Client: What is the target, and how does the starting antibody Fv sit on it?

The target, large ribosomal subunit protein uL30: MWAVIRLRGNVNVRKEIKDTLEMLHLKRKFSCVLLPENDSYKGMLRKVKDYVTWGEVNEDILKKLFEKRGRIGRKRLSDNLDLIGVKSVDEVIKRFQNGEKLKDIGLRPFFGLTPPSKGFKKSIIRHYPKGELGYRGEKINELLERMI

The starting design: VH: QVQLTESGPGLVAPSQSLSITCTVSGFTSTLYNDHWVRQPPGKGLEWLVVIYSDGSTDYNSALKSRLSISKDNSKSQVFLKMNSLQTDDTAMYYCARVSEDYYWGQGTTLTVSS VL: DIELTQSPATLSVTPGDSVSLSCRASQSEDGNYHWYQQKSHESPRLLIKYTSELMSGIPSRFSGSGSGTDFTLSINSVETEDFGMYFCQQYFMSVWTFGGGTKLEIK

Here is the predicted structure of the unmutated complex.
């Protein structure tokens, strides 16, 4: 499962890139989405690689992301489990991992993150490992820990 | 403890098909990908294929026409099939599971000989 | 597709020597570079992730460096247990590419 974070804003973004970011629900800077690992999403990520960073999310970070950033409309998932008839955040995560879409569970299809604590360590215009953009593998979990 | 075990036919005649199974035990995460890698005797490692969590795949382009991968999540098994075997397909075949850690099987030997 | 060229193919050393193993990529692409050790009759063992990150349980005499197309595995004061094959790997979104390997053998 890839976690994808938008790191750059809308200034001078080509239409094709902007449309792909919007199809991914990455409309705003520091939005995060979760994608199944497949060829279709691989192609989309390559197209937007100058605006996002992504990698393989682990279970600990996935749980924190849903607990702290999961939303039902404007409301926190963790405080409003009754609105979608579940007993725990873990139940939502299980349904999502079984292929159910966040929208169909009742959640926003994206997560709003904060800027990373202590800022970015590298350039936001260069690709990993020289910068923050593009594919970073499991290193996505270190960045997410600072943004959740 | 996580263990990967490959099982296969050992010896196969040319032009026949390989079918090998990787069985995974002691693994509790749902976030992983599974790979097959082969190593001819005295030679280097050759990546063959990955199967992703959603069942989609990427193949080594040179071997794609002869390879297929599938899995049975209920049995924790991954299956590699290779068609039209030749003597140069003789190798050790490894499965590997990648998550936070990299887990390798001990390998299973395939000999293709008449 | 990316190709990885490892050199030398064979490196003969005496225990206590320090050595460097080279891995060169055919092009500079997004991706991550890992190093494996394989001893005789064993499965590959991951030594280093992401060019320079030493895996847990790997001795500190191993180190990795590099950028762009040029990557290096260094062993400071080779021990007898270090003899075997060494492979570099490029990892990009679960697609793997291996180098041809370097055999480290006793002189």
């Amino acid at each position: 499962m890839w976690a994808v974070i938008r790191l750059r804003g809308n200034v001078n973004v080509r239409k094709e890139i902007k449309d792909t970011l919007e199809m991914l629900h990455l409309k705003r800077k520091f939005s995060c989405v979760l994608l199944p690992e497949n060829d279709s999403y691989k192609g989309m990520l390559r197209k937007v690689k100058d605006y996002v960073t992504w990698g393989e999310v682990n279970e600990d970070i996935l749980k924190k992301l849903f607990e702290k950033r999961g939303r039902i409309g404007r409301k926190r998932l963790s405080d409003n489990l009754d609105l979608i008839g579940v007993k725990s955040v873990d139940e939502v995560i299980k349904r999502f991992q079984n292929g159910e879409k966040l929208k169909d569970i009742g959640l926003r299809p994206f997560f709003g993150l904060t800027p990373p604590s202590k800022g970015f360590k590298k350039s936001i215009i260069r690709h990993y490992p020289k910068g923050e953009l593009g594919y970073r593998g499991e290193k996505i979990n270190e960045l997410l820990e600072r943004m959740i | 403890q996580v263990q990967l075990t490959e099982s296969g036919p050992g010896l196969v005649a040319p032009s026949q098909s390989l079918s090998i199974t990787c069985t995974v035990s002691g693994f509790t995460s749902t976030l992983y990908n599974d790979h097959w890698v082969r190593q001819p005797p005295g030679k280097g490692l050759e990546w063959l294929v990955v199967i992703y969590s959603d069942g989609s795949t990427d193949y080594n382009s040179a071997l794609k026409s002869r390879l297929s991968i599938s899995k049975d999540n209920s049995k924790s098994q991954v299956f590699l099939k290779m068609n039209s075997l030749q003597t140069d397909d003789t190798a050790m075949y490894y499965c590997a599971r990648v998550s936070e850690d990299y887990y390798w099987g001990q390998g299973t030997t395939l000999t293709v000989s008449s | 597709d990316i190709e990885l060229t490892q050199s030398p193919a064979t490196l003969s050393v005496t225990p206590g020597d320090s050595v460097s193993l080279s891995c060169r990529a055919s092009q500079s692409e997004d991706g991550n570079y890992h190093w494996y050790q394989q001893k005789s009759h064993e499965s590959p063992r991951l030594l280093i992730k992401y060019t320079s990150e030493l895996m847990s349980g790997i001795p500190s005499r191993f180190s990795g460096s590099g950028s762009g197309t040029d990557f290096t595995l260094s062993i400071n004061s080779v021990e007898t247990e270090d003899f075997g094959m060494y492979f570099c790997q490029q990892y990009f979104m679960s697609v793997w590419t291996f180098g041809g390997g370097t055999k480290l053998e006793i002189k």

Consultant: The heavy-chain loops meet an acidic patch around target Glu37, Asp39 and Glu59. The light chain reaches target Glu138 and Lys139, while its Met93 nestles among target Trp2, Trp54 and Tyr135. All structures and binding changes here are computed by a model, not measured. Numbering is sequential along each chain.

Client: Heavy-chain Ser56, in CDR-H2, hydrogen-bonds to the target's Glu37 backbone and rests against its Asn38. What does p.Ser56Asp do?

Consultant: Predicted affinity decreases sharply, and no reliable pose emerges. A carboxylate so near target Glu37 and Asp39 is probably repelled.

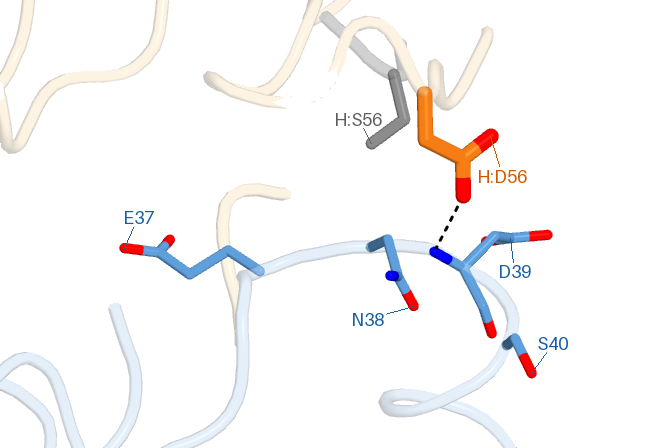
Heavy-chain p.Ser56Asp near target Glu37, Asn38 and Asp39, with the old side chain gray, the new orange and target residues blue. The close-ups each come from a single predicted structure, whose polar contacts are dashed; the text follows the consensus of the predictions, so the two can differ.

Client: Heavy-chain Leu31, in CDR-H1, lies against target Asn58 and Glu59. How about p.Leu31Glu?

Consultant: That variant is expected to be a much weaker binder, and its placement is uncertain. It likely trades hydrophobic packing for repulsion from target Glu59.

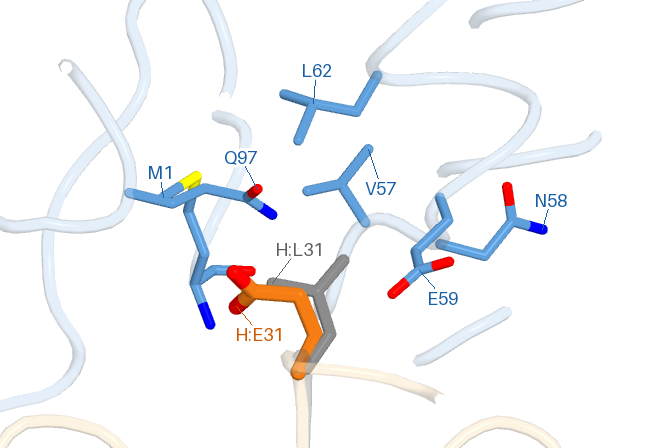
Heavy-chain p.Leu31Glu, laid onto the baseline pose, near target Asn58 and Glu59.

Client: Light-chain Asp30 grazes target Lys49 and His127. Light-chain Tyr50 contacts target Glu138 and Lys139, hydrogen-bonding to the former's backbone. What of p.Asp30Ser with p.Tyr50Lys?

Consultant: The pair ranks far lower. The serine only skims target Tyr128 and Tyr135, and the lysine hardly reaches target Glu138. Losing the ring's packing and hydrogen bond may matter, but neither replacement is isolated.

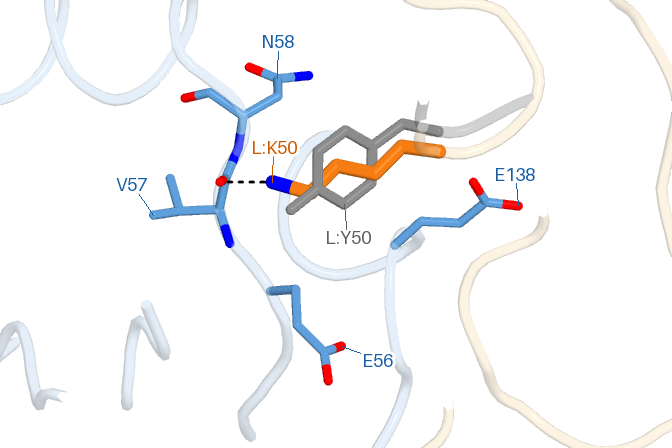
Light-chain p.Tyr50Lys near target Glu138, with the old binder laid onto the new pose.

Client: Light-chain Glu53 forms a salt bridge with target Lys139, and light-chain Val95 brushes target Lys42. Suppose we combine p.Glu53Gln and p.Val95Gln?

Consultant: This is predicted to be severely damaging, leaving no dependable pose. Neutral glutamine cannot keep the salt bridge, a plausible cost, though either replacement could be responsible.

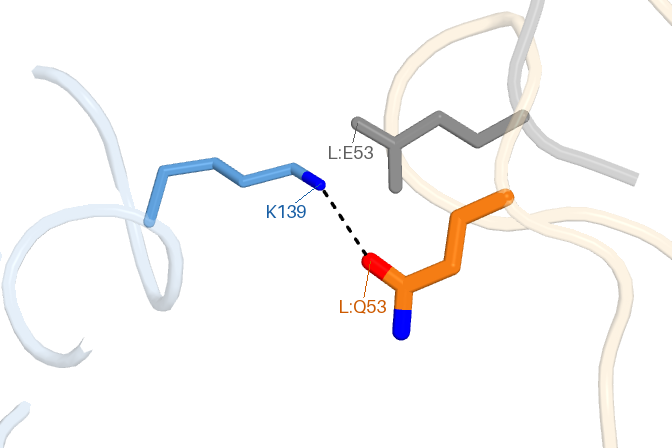
Light-chain p.Glu53Gln beside target Lys139.

Client: Heavy-chain Thr57 scarcely meets target Asp39, while light-chain framework Lys49 pairs with target Glu138. What about p.Thr57Ser and p.Lys49Asp?

Consultant: Together they are predicted to diminish binding greatly, and the arrangement is unresolved. The charge reversal would turn attraction into repulsion, although the serine may also contribute.

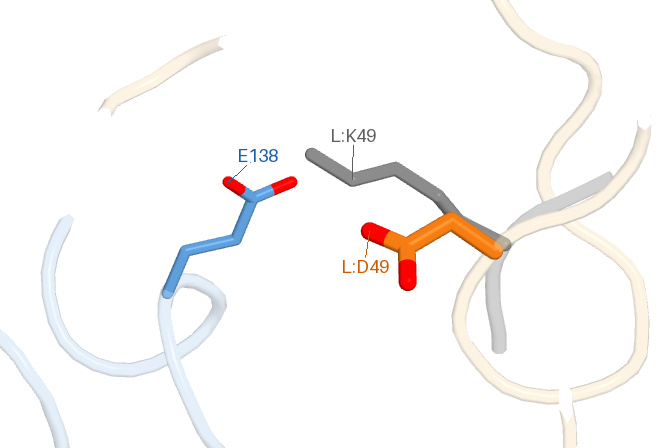
Light-chain p.Lys49Asp, laid onto the baseline pose, near target Glu138.

Client: Take light-chain Asp30, at the interface's edge, and Glu53, partner of target Lys139. How do p.Asp30Lys and p.Glu53Asn fare?

Consultant: Far lower in rank, without a trustworthy pose. The salt bridge is again forfeited, and the added lysine might be repelled by target Lys49.

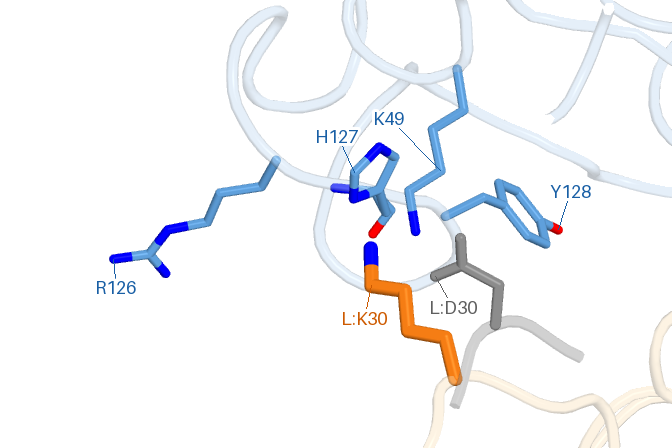
Light-chain p.Asp30Lys, laid onto the baseline pose, near target Lys49, Arg126 and His127.

Client: And heavy-chain p.Thr57Ser with light-chain p.Asp30Arg, where both original residues make only glancing contact?

Consultant: Predicted affinity decreases steeply, and the model cannot place the antibody with confidence. Such faint contacts don't explain so large a loss.

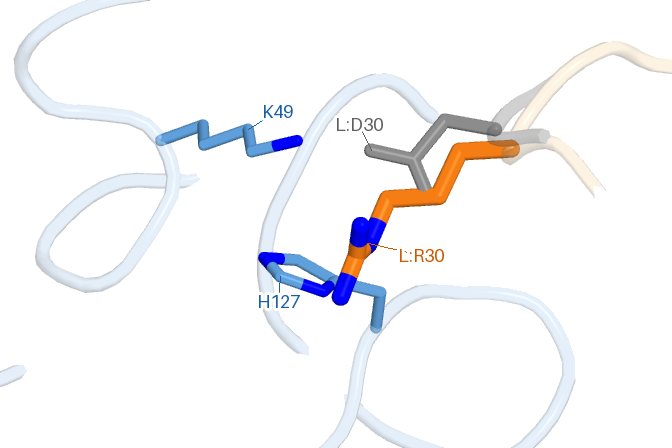
Light-chain p.Asp30Arg, laid onto the baseline pose, near target Lys49 and His127.

Client: Light-chain Tyr50 leans on target Glu138 and Lys139, and light-chain Ser94 skims target Glu37, Glu56 and Tyr135. What happens with p.Tyr50Asn plus p.Ser94Pro?

Consultant: A much weaker binder is expected, with no settled pose. Asparagine probably cannot cover the ring's surface, and proline could distort CDR-L3; their effects are inseparable here.

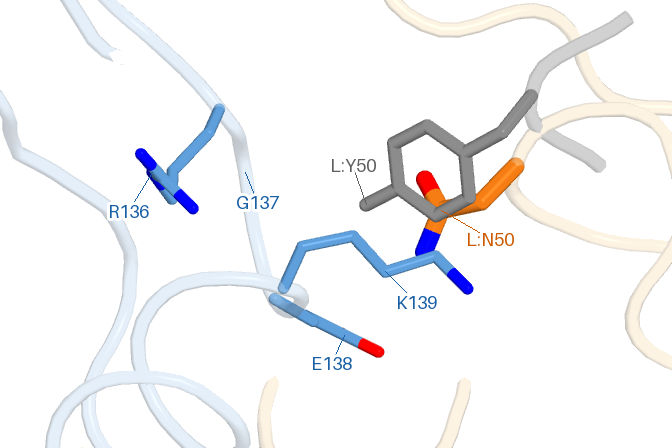
Light-chain p.Tyr50Asn near target Gly137, Glu138 and Lys139.

Client: Heavy-chain Asn33, in CDR-H1, hydrogen-bonds to target Glu37. What does p.Asn33Ala give?

Consultant: It is predicted to be highly damaging, and the pose is doubtful. Alanine's side chain cannot donate a hydrogen bond, suggesting that this acidic spot needs a polar partner.

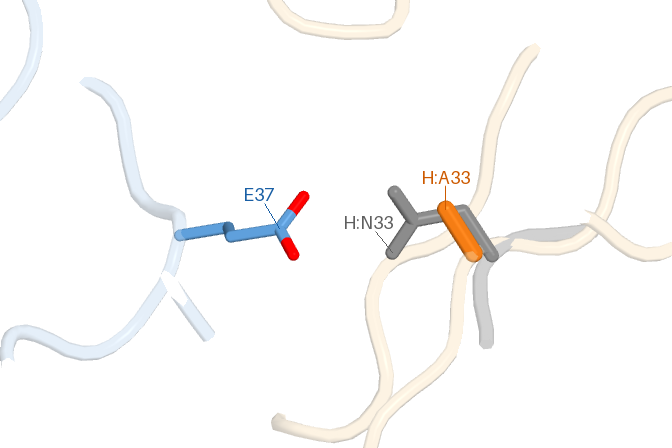
Heavy-chain p.Asn33Ala beside target Glu37.

Client: Heavy-chain Leu31 and Glu100 both touch target Asn58, and the leucine also meets target Glu59. What about p.Leu31Asp with p.Glu100Gly?

Consultant: The variant ranks lower, so the start remains the baseline. The aspartate contacts target Met1 and hydrogen-bonds to its backbone, but sits near target Glu37. The glycine just grazes target Glu138, and heavy-chain Thr30 loses its hydrogen bond to target Gln97. As with the earlier glutamate, an acid replacing this leucine is the likelier problem.

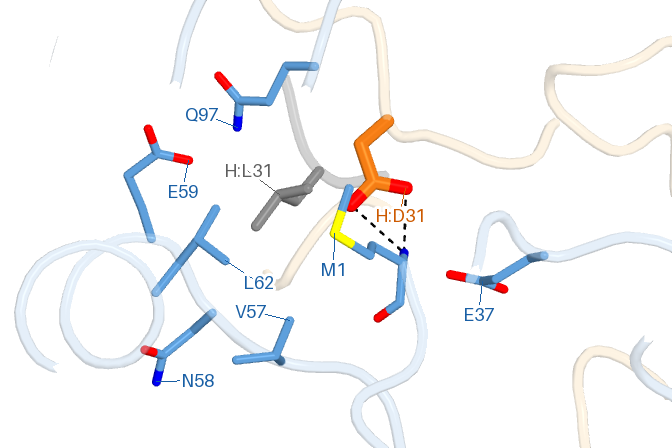
Heavy-chain p.Leu31Asp near target Met1, Glu37, Asn58 and Glu59.

Client: Heavy-chain Ser29, in CDR-H1, hydrogen-bonds to target Glu59. What does p.Ser29His do?

Consultant: It is predicted to boost binding and becomes the baseline. Histidine lies against target Glu59, which gains hydrogen bonds from heavy-chain Thr30 and the Leu31 backbone. That leucine also reaches target Val57. A better-seated loop apparently outweighs the hydrogen bond lost between heavy-chain Asp54 and target Asn38.

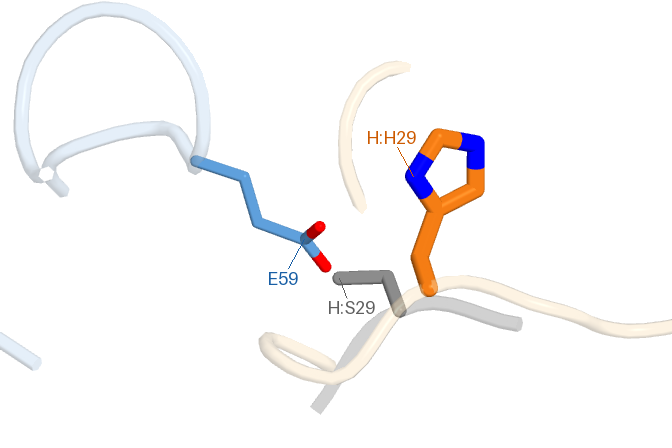
Heavy-chain p.Ser29His beside target Glu59.

Client: What about p.Asn33Arg at heavy-chain Asn33, the hydrogen-bond partner of target Glu37?

Consultant: Predicted affinity increases, and the replacement is carried forward. Arginine forms a salt bridge with target Glu37, though light-chain Tyr91 loses its packing against target Tyr135. Unlike alanine, arginine keeps a donor, and its positive charge likely suits the surrounding acids.

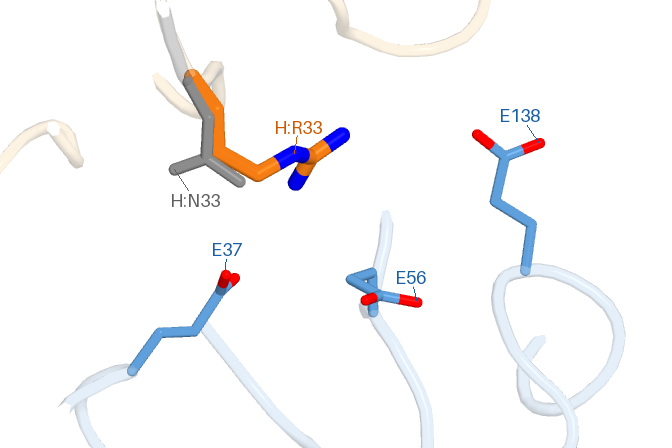
Heavy-chain p.Asn33Arg among target Glu37, Glu56 and Glu138.

Client: In this baseline, light-chain Asp30 rests on target His127, and light-chain Tyr91 hydrogen-bonds to target Glu56. How do p.Asp30Gly and p.Tyr91Glu fare?

Consultant: The variant is expected to be a stronger binder, so both stay. Glycine makes no lasting contact, while the glutamate packs against target Tyr135 and hydrogen-bonds to it. However, it sits near target Glu56, and light-chain Glu53 approaches target Glu142. With these like charges, the contacts only partly explain the gain, and neither replacement can be credited alone.

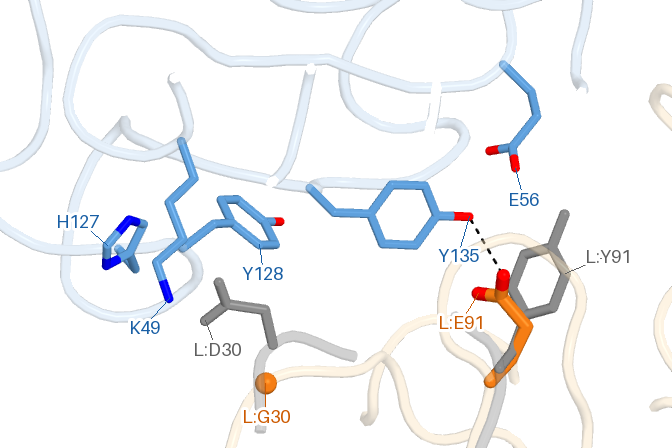
Light-chain p.Tyr91Glu and p.Asp30Gly, with target Glu56, His127 and Tyr135.

Client: Heavy-chain Ser56 now rests against target Asn38. Heavy-chain Glu100, in CDR-H3, touches target Asn58, close to target Asp60. What of p.Ser56Asn with p.Glu100Gly?

Consultant: The combination is predicted to be advantageous and becomes the baseline. Asparagine contacts target Glu37 and Asn38 without the charge aspartate brought. Glycine removes an acid, and its backbone hydrogen-bonds to target Glu138. Either could help, even though heavy-chain Asp54 now lies near target Glu37.

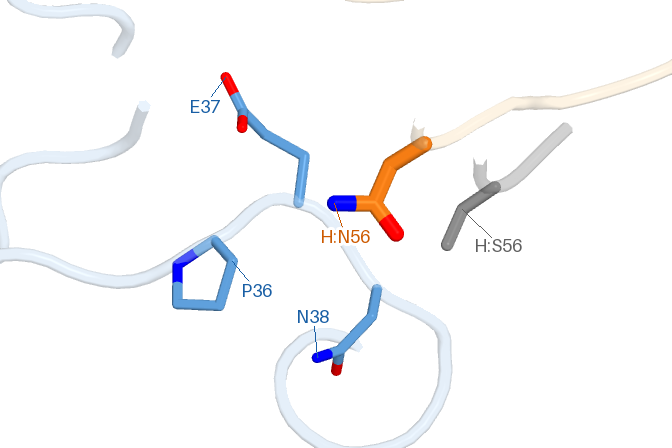
Heavy-chain p.Ser56Asn near target Pro36, Glu37 and Asn38.

Client: Heavy-chain Tyr52 lies on target Glu37, and heavy-chain Asp58 forms a salt bridge with target Lys42 beside target Asp39. What about p.Tyr52Met and p.Asp58Leu?

Consultant: They are predicted to be tolerated, ranking about level, so the baseline stands. Methionine keeps the contact with target Glu37, and leucine packs against target Asn38 and Asp39. Heavy-chain Arg33 and Lys64 gain salt bridges to target Glu37 and Asp39, respectively, and several like-charge pairings disappear. These gains may simply offset the lost bridge to target Lys42.

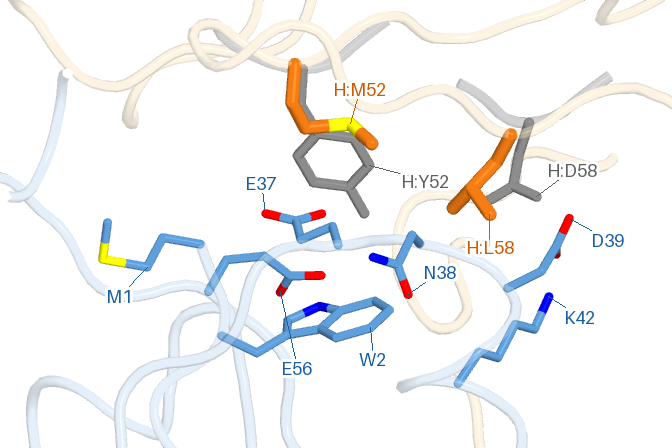
Heavy-chain p.Asp58Leu and p.Tyr52Met near target Glu37, Asn38, Asp39 and Lys42.

Client: Which design is best overall?

Consultant: The one carrying heavy-chain p.Ser29His, p.Asn33Arg, p.Ser56Asn and p.Glu100Gly, with light-chain p.Asp30Gly and p.Tyr91Glu. It ranks far higher than the start, with a confidently modelled interface.

Its sequence: VH: QVQLTESGPGLVAPSQSLSITCTVSGFTHTLYRDHWVRQPPGKGLEWLVVIYSDGNTDYNSALKSRLSISKDNSKSQVFLKMNSLQTDDTAMYYCARVSGDYYWGQGTTLTVSS VL: DIELTQSPATLSVTPGDSVSLSCRASQSEGGNYHWYQQKSHESPRLLIKYTSELMSGIPSRFSGSGSGTDFTLSINSVETEDFGMYFCQQEFMSVWTFGGGTKLEIK

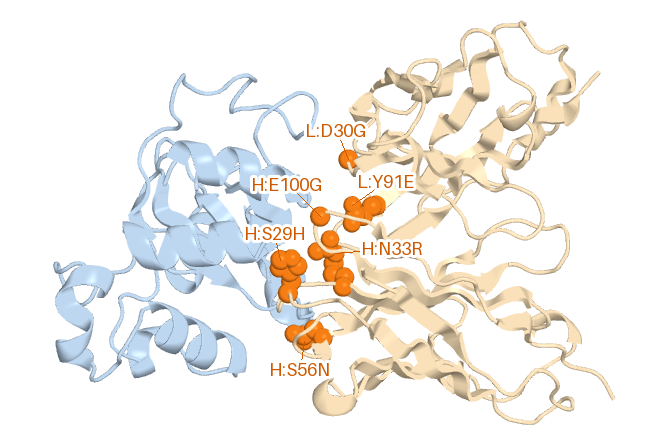
The final complex, target pale blue and binder pale orange, with side chains that differ from the start as orange spheres.

Client: So what does this target want from a binder?

Consultant: The predictions favor donors and positive charge facing its acidic patch. On the heavy chain, that means His29 and Thr30 hydrogen-bonding to target Glu59, hydrophobic Leu31 alongside, and Arg33, which in the final model lies against target Glu56 and pairs with target Glu138. Neutral Asn56 and Gly100 also fit, though their support comes as a pair.

On the light chain, they favor keeping aromatic Tyr50 and acidic Glu53 at target Glu138 and Lys139, again judging from paired replacements. Hydrophobic Phe92 and Met93 cover target Tyr135, with the methionine also reaching target Trp2 and Trp54, though neither is varied.

They disfavor acids at heavy-chain positions 31 and 56, alanine at heavy-chain 33, and possibly an acid at light-chain 49. Some like-charge neighbors persist in the best design, so charge is best judged position by position.